# Side chains at a nanobody interface with a TonB-dependent receptor plug domain protein

The target is a TonB-dependent receptor plug domain-containing protein from a Gemmatimonadota bacterium.

Target sequence: MLTRAHSHLLVAAVLLATGCASSGESGPRRSRDVITSEELMEVPHSTVFDAVRALRPRWLQPRNMGSLRSQVQQTPRVYVDGQFRGDLVELSRYAPNEVEEIRYMNASDATTRFGTNHVAGAIIVTTRRR

Starting nanobody, numbered sequentially rather than by an antibody scheme: QVQLQESGGGLVQPGGSLRLSCTASESISSLYSVGWYRQISGKERELVARIEIGSGSTDYSDSVKGRFTITRDNTKNTVYLQMNSLKRGDTAVYYCNALQIRGGYATLIWGQGTQVTVSS

Here is the predicted structure of the unmutated complex.
């Protein structure tokens, strides 16, 4: 015997289950590893460095290099339009309105793509076309 | 906050030499990197040379390789840019910059700039 109360429990359970699944977040398309031009325009920042620091501060965290006896740290290496440019200072050369996308690549992916010496990964800036 | 003071700019003839100095208000051993950027009139600021303080590793733009040398003196909290064989195209405002990482937080510090003019 399925009563209306039993049906309401089943519907409530299904709704709760779908609600819990959708509690995953309003923006699953939002990537932890990408800043889009739309995100860059939401809040004004003077430079890409300032924008990244505000929007994705964990991208800027250094990593220790080498053995436990080494205290030398590395920051992400910066690439712009496919060309290596240097360290985080290079992000201060670009305004957010000049940029289509900023992407973070972890150490494993950066090493596969660019070779060794990417312990802190890479930050990839794609500038807007004219 | 760390402050940077540039010095050594000026007027020089083509083929001449200058040495720029960038002195930090505290130990440069607390900095991740120190570099020189320049802004040629009408152009965007560009890297000239950079040194990573911990490793001593250096990097140069192609336009200055073999002519410019970046060095440091930890006891004076100073980074130098030796500029040899200067060309008219080296005329620019030269900026010292430091990247400091403290407690996982990255901070960029810029100097005020010093003018280098290469002309006859």
């Amino acid at each position: 015997m399925l009563t209306r109360a039993h049906s309401h429990l089943l519907v409530a359970a299904v709704l709760l289950a779908t609600g819990c699944a959708s509690s995953g977040e309003s923006g699953p398309r939002r990537s932890r590893d990408v800043i889009t031009s739309e995100e860059l325009m939401e809040v004004p920042h003077s430079t890409v460095f300032d924008a990244v620091r505000a929007l994705r501060p964990r991208w800027l965290q250094p990593r220790n290099m080498g053995s436990l006896r080494s205290q030398v740290q590395q920051t992400p290496r910066v690439y712009v339009d496919g060309q290596f440019r240097g360290d985080l200072v290079e992000l201060s050369r670009y305004a957010p309105n000049e940029v289509e996308e900023i992407r973070y690549m972890n150490a494993s992916d950066a090493t596969t793509r660019f070779g060794t010496n990417h312990v802190a990964g890479a930050i990839i800036v794609t500038t807007r076309r004219r | 906050q760390v402050q940077l003071q540039e010095s050594g700019g000026g007027l020089v003839q083509p083929g001449g030499s200058l040495r720029l100095s960038c002195t930090a208000s505290e130990s440069i051993s607390s900095l991740y990197s120190v570099g020189w950027y320049r802004q040629i009139s009408g152009k965007e600021r560009e890297l000239v040379a950079r040194i990573e303080i911990g490793s001593g590793s250096t990097d140069y733009s192609d336009s200055v390789k073999g002519r410019f040398t970046i060095t440091r003196d930890n006891t004076k909290n100073t980074v130098y840019l030796q500029m040899n064989s200067l060309k008219r195209g080296d005329t620019a405002v030269y900026y010292c910059n430091a990247l400091q990482i403290r407690g996982g937080y990255a901070t960029l510090i810029w100097g005020q700039g010093t003018q280098v003019t290469v002309s006859s």

All structures and outcomes here come from computational prediction, and none has been measured in an assay.

## CDR3 and CDR1 along the target surface

The first candidate puts methionine in place of the binder's Leu108, which rests against target Phe49 and Val89. The variant shows reduced predicted binding, so the starting design remains the parent. Methionine keeps both contacts and reaches target Ser92, but its flexible chain may fit this hydrophobic patch less snugly.

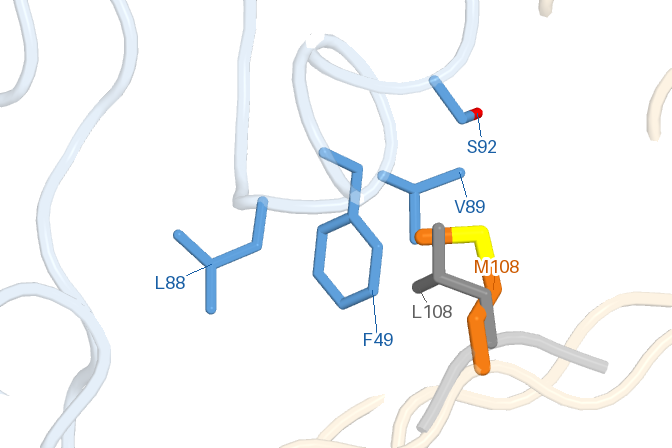
Methionine (orange) in place of Leu108 (gray), with target Phe49, Leu88, Val89 and Ser92 (blue). Only one of the repeated predictions is pictured each time, with dashes for its possible hydrogen bonds; the description keeps to bonds found in a majority of the models.

Next, histidine replaces Ser33, which hydrogen-bonds to target Asp87, and methionine replaces Thr107, which grazes target Phe49 and Arg53. With both in place, modelled binding is weaker than the parent's. Histidine keeps the bond and methionine remains peripheral, but the binder's Tyr37 loses its hydrogen bond to target Glu90 and its Asn97 leaves target Val89, suggesting a small shift in seating.

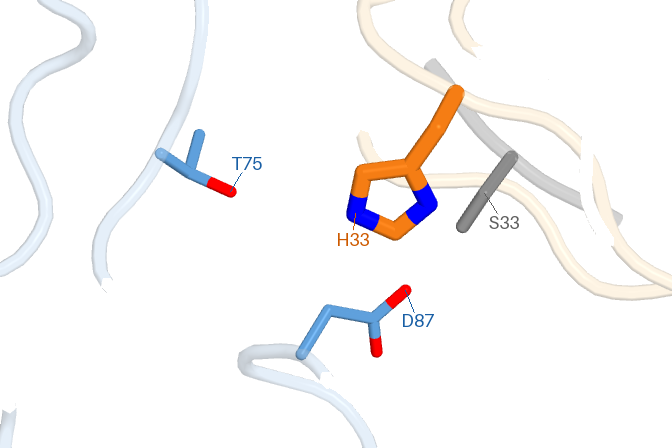
Histidine in place of Ser33, with target Thr75 and Asp87.

Another candidate has leucine in place of Asn97, against target Val89, and aspartate in place of Gly104, which skims target Gln61 and Pro62. It looks like a step backward in the prediction. Leucine still meets Val89 and aspartate lies against Gln61, so the contacts offer no clear explanation.

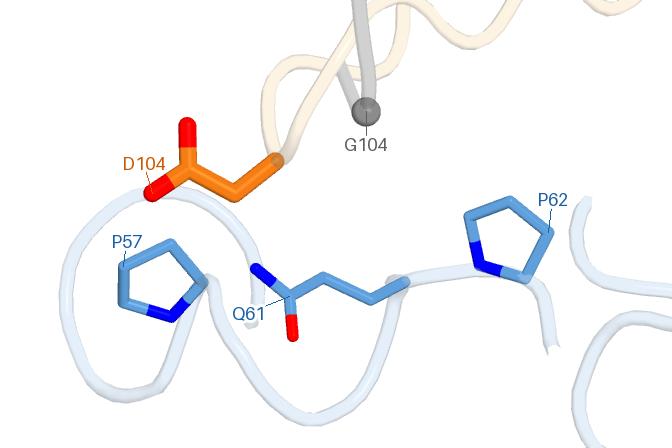
Aspartate in place of Gly104, with target Pro57, Gln61 and Pro62.

Arginine then replaces Tyr32, which lies against target Gln74 and Thr75, while lysine replaces Tyr105, which both hydrogen-bonds to and leans on target Arg53. Introduced into the parent, these edits produce a large predicted loss in binding. The complex cannot be modelled with confidence; losing two rings and placing a positive charge near Arg53 are both plausible causes.

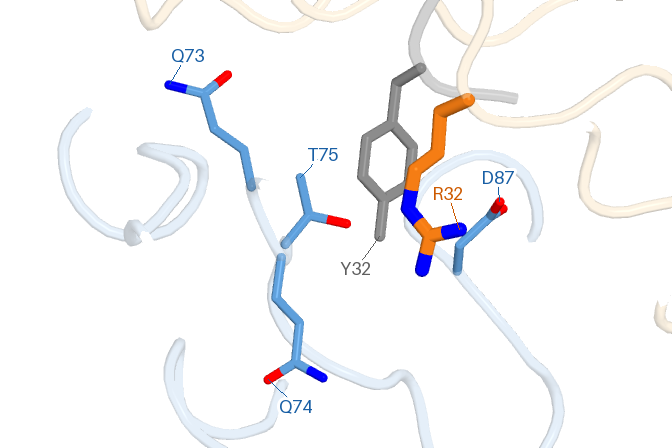
Arginine in place of Tyr32, with target Gln73, Gln74, Thr75 and Asp87.

The following candidate puts histidine in place of Ile101, which contacts target Pro62 and Thr75, and aspartate in place of the peripheral Thr107. This variant shows reduced modelled binding. Aspartate forms a salt bridge with target Arg53, but histidine retains only Pro62, and the binder's Tyr37 loses its bond to target Glu90. The new charge pair apparently does not offset these losses.

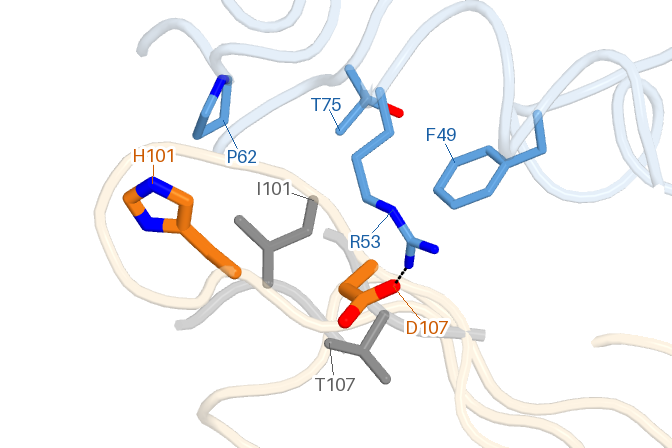
Histidine in place of Ile101 and aspartate in place of Thr107, with target Phe49, Arg53, Pro62 and Thr75.

Phenylalanine next replaces both Asn97, beside target Val89, and Tyr105, the partner of target Arg53. With these rings in place, predicted binding is about the same as the parent's, and neither is kept. The binder's Phe97 meets Val89, whereas its Phe105, lacking a hydroxyl, makes no lasting contact. A gain at one site could be masking a loss at the other.

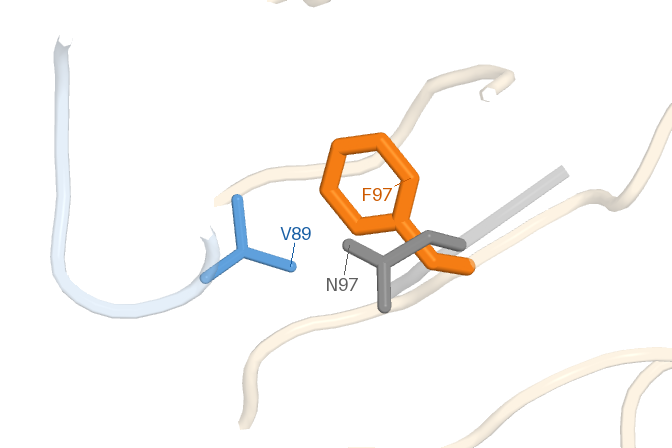
Phenylalanine in place of Asn97, with target Val89.

## The surface around target Pro62 and Thr75

A single edit puts phenylalanine in place of Ile101, which touches target Pro62 and Thr75. The mutant looks like an improvement in the prediction and becomes the parent. The ring keeps both contacts and extends to target Leu88, while the binder's Tyr32 gains target Gln73. Fuller hydrophobic packing probably outweighs the loss of hydrogen bonds from binder Ser33 and Tyr37 to target Asp87 and Glu90.

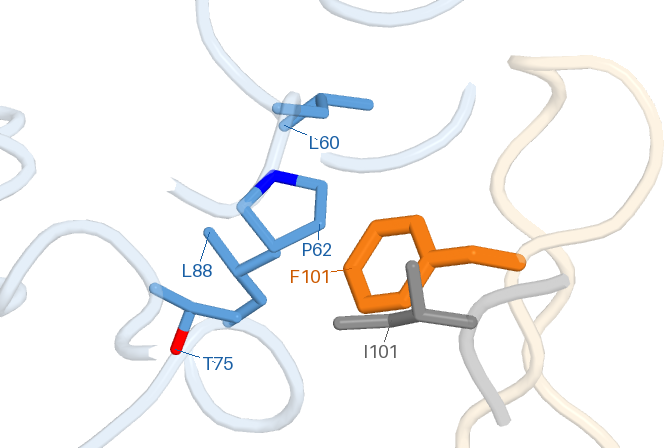
Phenylalanine in place of Ile101, with target Leu60, Pro62, Thr75 and Leu88.

Phenylalanine then replaces Tyr32, which now hydrogen-bonds to the backbone of target Gln73, and leucine replaces Phe101, which spans target Pro62, Thr75 and Leu88. Together they produce a large loss in computed binding. The new ring keeps its packing but cannot make the bond, and leucine reaches only Pro62. Either deficit may contribute.

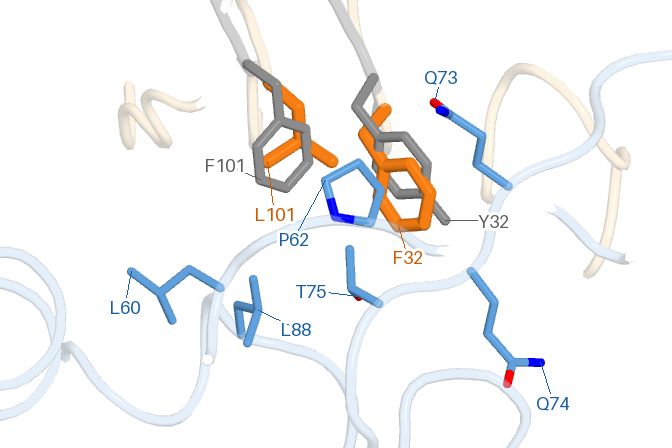
Phenylalanine in place of Tyr32 and leucine in place of Phe101, with target Pro62, Gln73, Thr75 and Leu88.

## CDR2 and the margins of the interface

The next candidate has serine in place of both Asp59, which makes no persistent target contact, and Thr107, which brushes target Phe49 and Arg53. The variant shows improved predicted binding, and both serines are carried forward. The contacts are essentially unchanged, so they neither explain the gain nor show which edit matters.

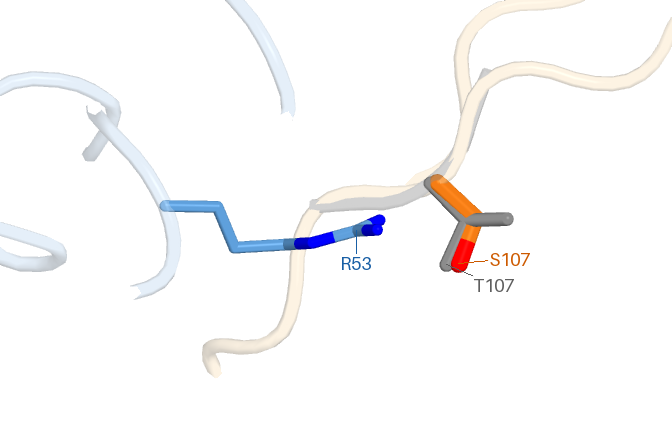
Serine in place of Thr107, with target Arg53.

Phenylalanine now replaces Arg50, which forms a salt bridge with target Asp87 and touches target Val89, while leucine replaces Phe101 over target Pro62, Thr75 and Leu88. With this pair in place, modelled binding is far weaker than the parent's. No reliable arrangement of the complex emerges, plausibly because a charge pair and a broad hydrophobic contact are removed together.

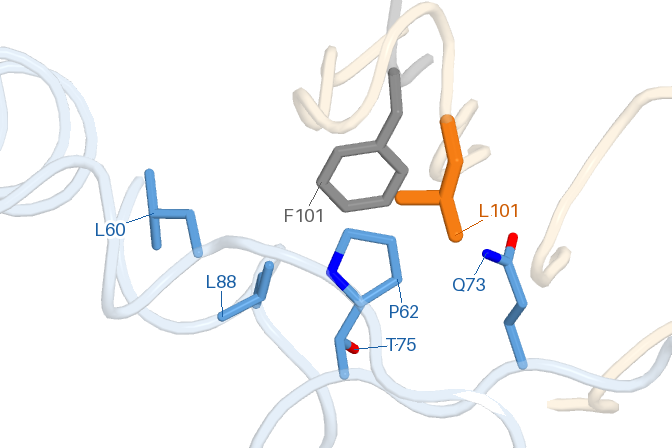
Leucine in place of Phe101, with target Leu60, Pro62, Gln73, Thr75 and Leu88.

Another candidate puts lysine in place of Arg50, the partner of target Asp87, and tyrosine in place of Asn97, beside target Val89. It looks like an improvement in the model and becomes the parent. Lysine preserves the salt bridge but leaves Val89, tyrosine lies against that valine, and the binder's Tyr37 contacts and hydrogen-bonds to target Glu90. The slimmer cation may leave room for the ring, although the two effects cannot be separated.

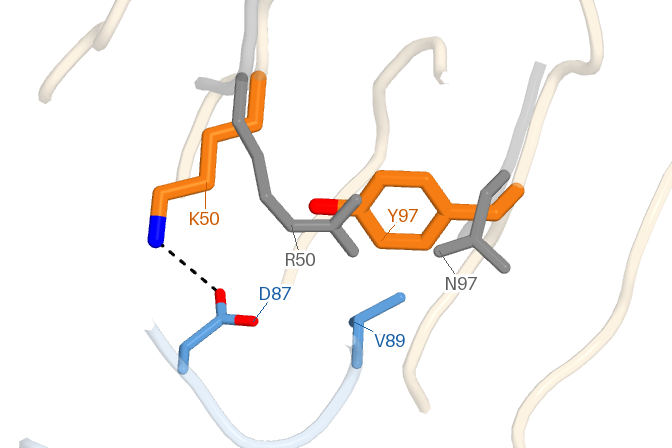
Lysine in place of Arg50 and tyrosine in place of Asn97, with target Asp87 and Val89.

## Loop contacts from target Arg53 to Thr75

Glycine next replaces Tyr32, which bonds to the backbone of target Gln73 and rests on it and target Thr75. Introduced alone, the edit produces a predicted loss in binding. Glycine holds no steady contact, and the binder's Glu52 comes close to the like-charged target Asp87. The tyrosine probably helps anchor CDR1.

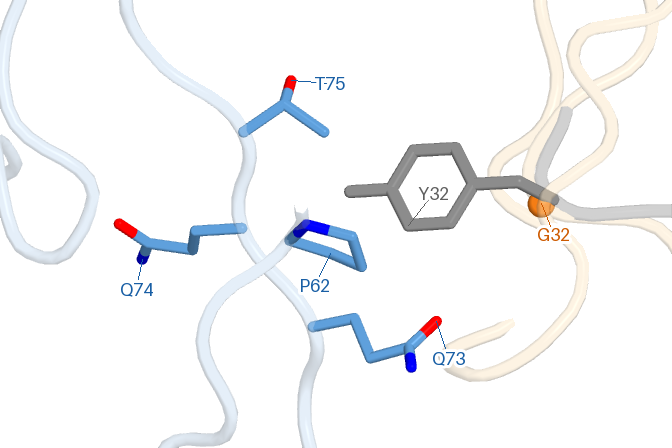
Glycine in place of Tyr32, with target Pro62, Gln73, Gln74 and Thr75.

The following candidate has valine in place of Phe101, which covers target Pro62, Thr75 and Leu88. The variant shows greatly reduced computed binding. Valine touches only Pro62, and the binder's Tyr105 moves from target Arg53 to Pro57. So small a side chain probably leaves a gap and lets CDR3 shift.

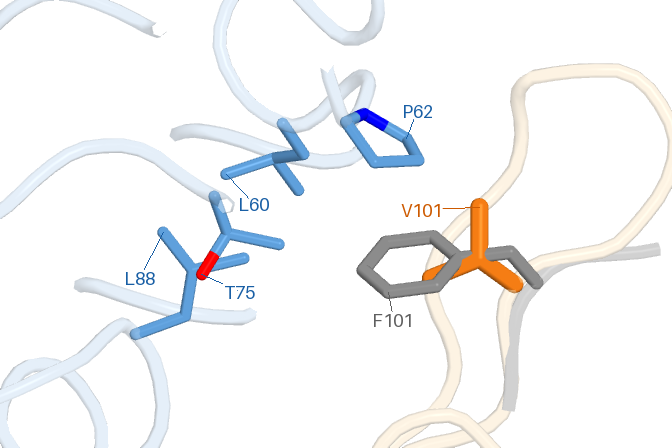
Valine in place of Phe101, with target Leu60, Pro62, Thr75 and Leu88.

Glycine then replaces Ser107, in glancing contact with target Phe49 and Arg53. With glycine in place, predicted binding is about the same, and the parent is retained. Only a faint contact with Arg53 remains, suggesting that the serine side chain contributes little.

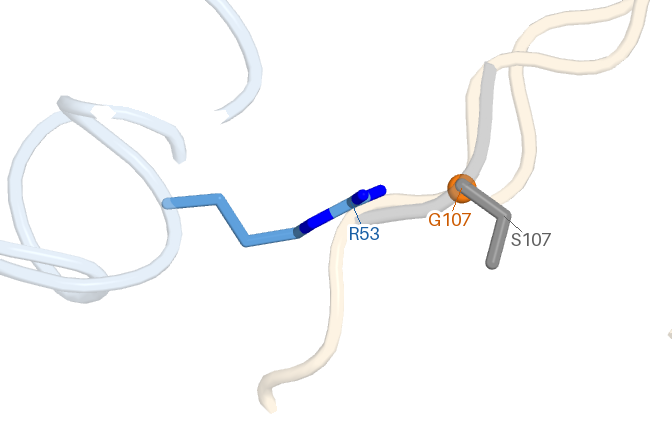
Glycine in place of Ser107, with target Arg53.

## The helix at target Leu88 and Val89 and its surroundings

Histidine replaces Lys50, salt-bridged to target Asp87, and methionine replaces Phe101, in contact with target Pro62, Thr75 and Leu88. The mutant looks like a large step backward in the prediction. Histidine, shorter and mostly neutral, scarcely reaches Asp87, and methionine keeps only Pro62. A new salt bridge between binder Glu52 and target Arg77 apparently cannot compensate.

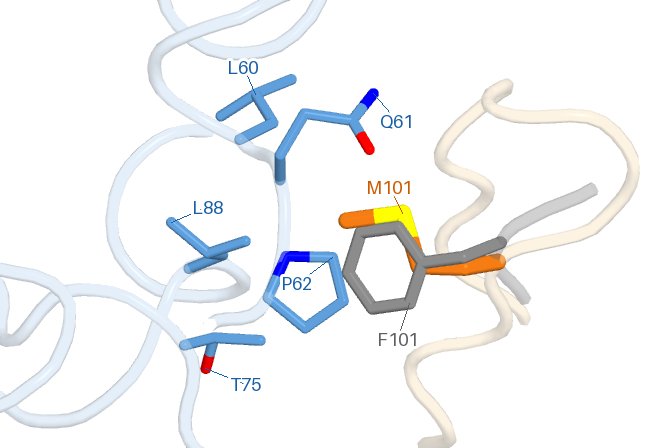
Methionine in place of Phe101, with target Leu60, Gln61, Pro62, Thr75 and Leu88.

A single edit next puts isoleucine in place of Tyr97, against target Val89. It produces a loss in modelled binding. Isoleucine still touches Val89, but the binder's Tyr37 separates from target Glu90 and its Leu99 from target Phe49. The tyrosine may therefore help position its neighbours.

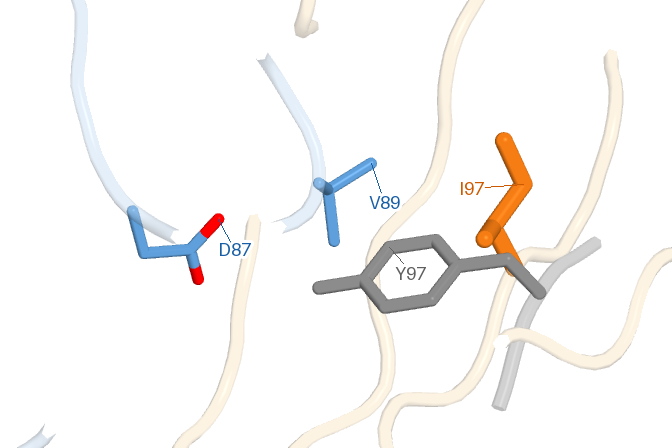
Isoleucine in place of Tyr97, with target Asp87 and Val89.

Leucine then replaces Phe101, over target Pro62, Thr75 and Leu88, and aspartate replaces Gly104, whose backbone hydrogen-bonds to target Gln61. This variant shows reduced predicted binding. Leucine again keeps only Pro62, aspartate merely grazes Gln61, and the binder's Tyr105 loses target Arg53. Either edit could be unsettling the loop.

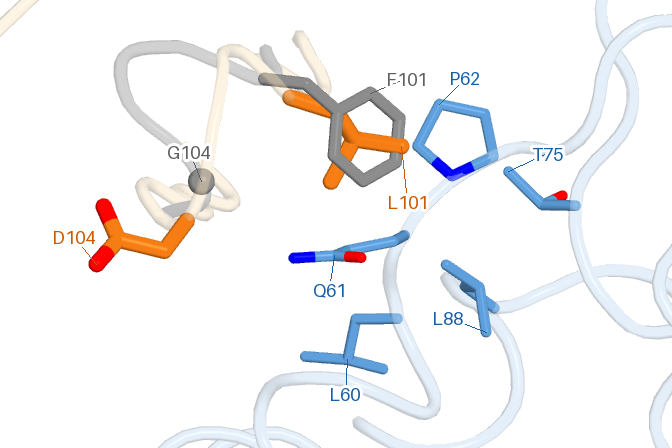
Leucine in place of Phe101 and aspartate in place of Gly104, with target Gln61, Pro62, Thr75 and Leu88.

A further candidate has leucine in place of Tyr97, on target Val89, and phenylalanine in place of Leu99, on target Phe49. With both in place, computed binding is far weaker than the parent's. Both contacts persist and phenylalanine adds target Leu88, but the binder's Tyr37 loses target Glu90 and its Trp110 loses Val89. The redistributed bulk may displace the framework from the helix.

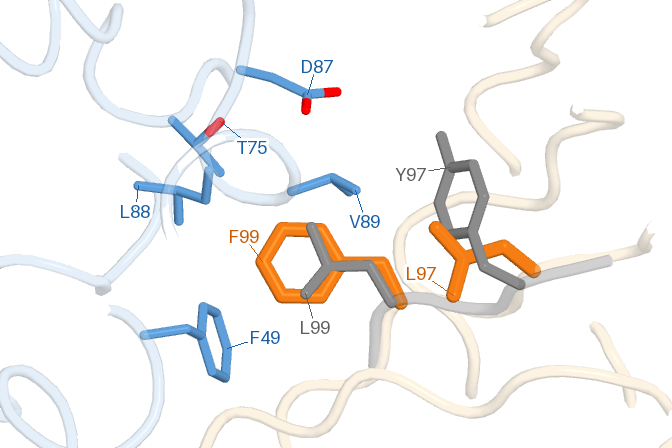
Leucine in place of Tyr97 and phenylalanine in place of Leu99, with target Phe49, Leu88 and Val89.

## The interface as a whole

The best design carries Lys50, Ser59, Tyr97, Phe101 and Ser107. Its interface is modelled with confidence, and its predicted binding is far better than that of the starting nanobody.

Final sequence: QVQLQESGGGLVQPGGSLRLSCTASESISSLYSVGWYRQISGKERELVAKIEIGSGSTSYSDSVKGRFTITRDNTKNTVYLQMNSLKRGDTAVYYCYALQFRGGYASLIWGQGTQVTVSS

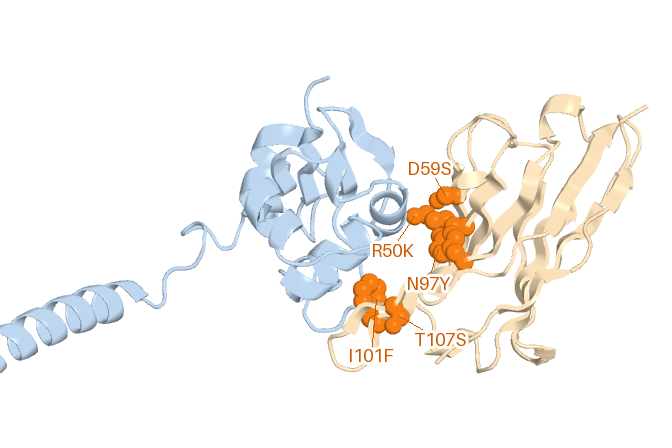
The final complex, with the target pale blue, the binder pale orange and the side chains that differ from the start as orange spheres.

The predictions favor a large aromatic side chain at binder position 101, where phenylalanine alone among those tried spans target Pro62, Thr75 and Leu88. They favor tyrosine at 97 and leucine at 108 against target Val89, tyrosine at 32 beside target Gln73, and a long cation at 50 facing target Asp87, although that last preference rests on paired edits. The binder's Tyr105 and CDR3 backbone engage target Arg53 and Gln61, and its Leu99 meets target Phe49. In the framework, Tyr37, Trp110, Glu44 and Arg45, none of them varied, hold the target helix from Val89 to Arg93. Position 107 needs no more than a small residue.

The predictions disfavor aliphatic replacements for the rings at 97 and 101, removal of the side chain at 32 and, less certainly, loss of the charge at 50 or aspartate at 104. An added contact is not enough in itself, since several candidates gain one while losing others and are predicted to bind more weakly.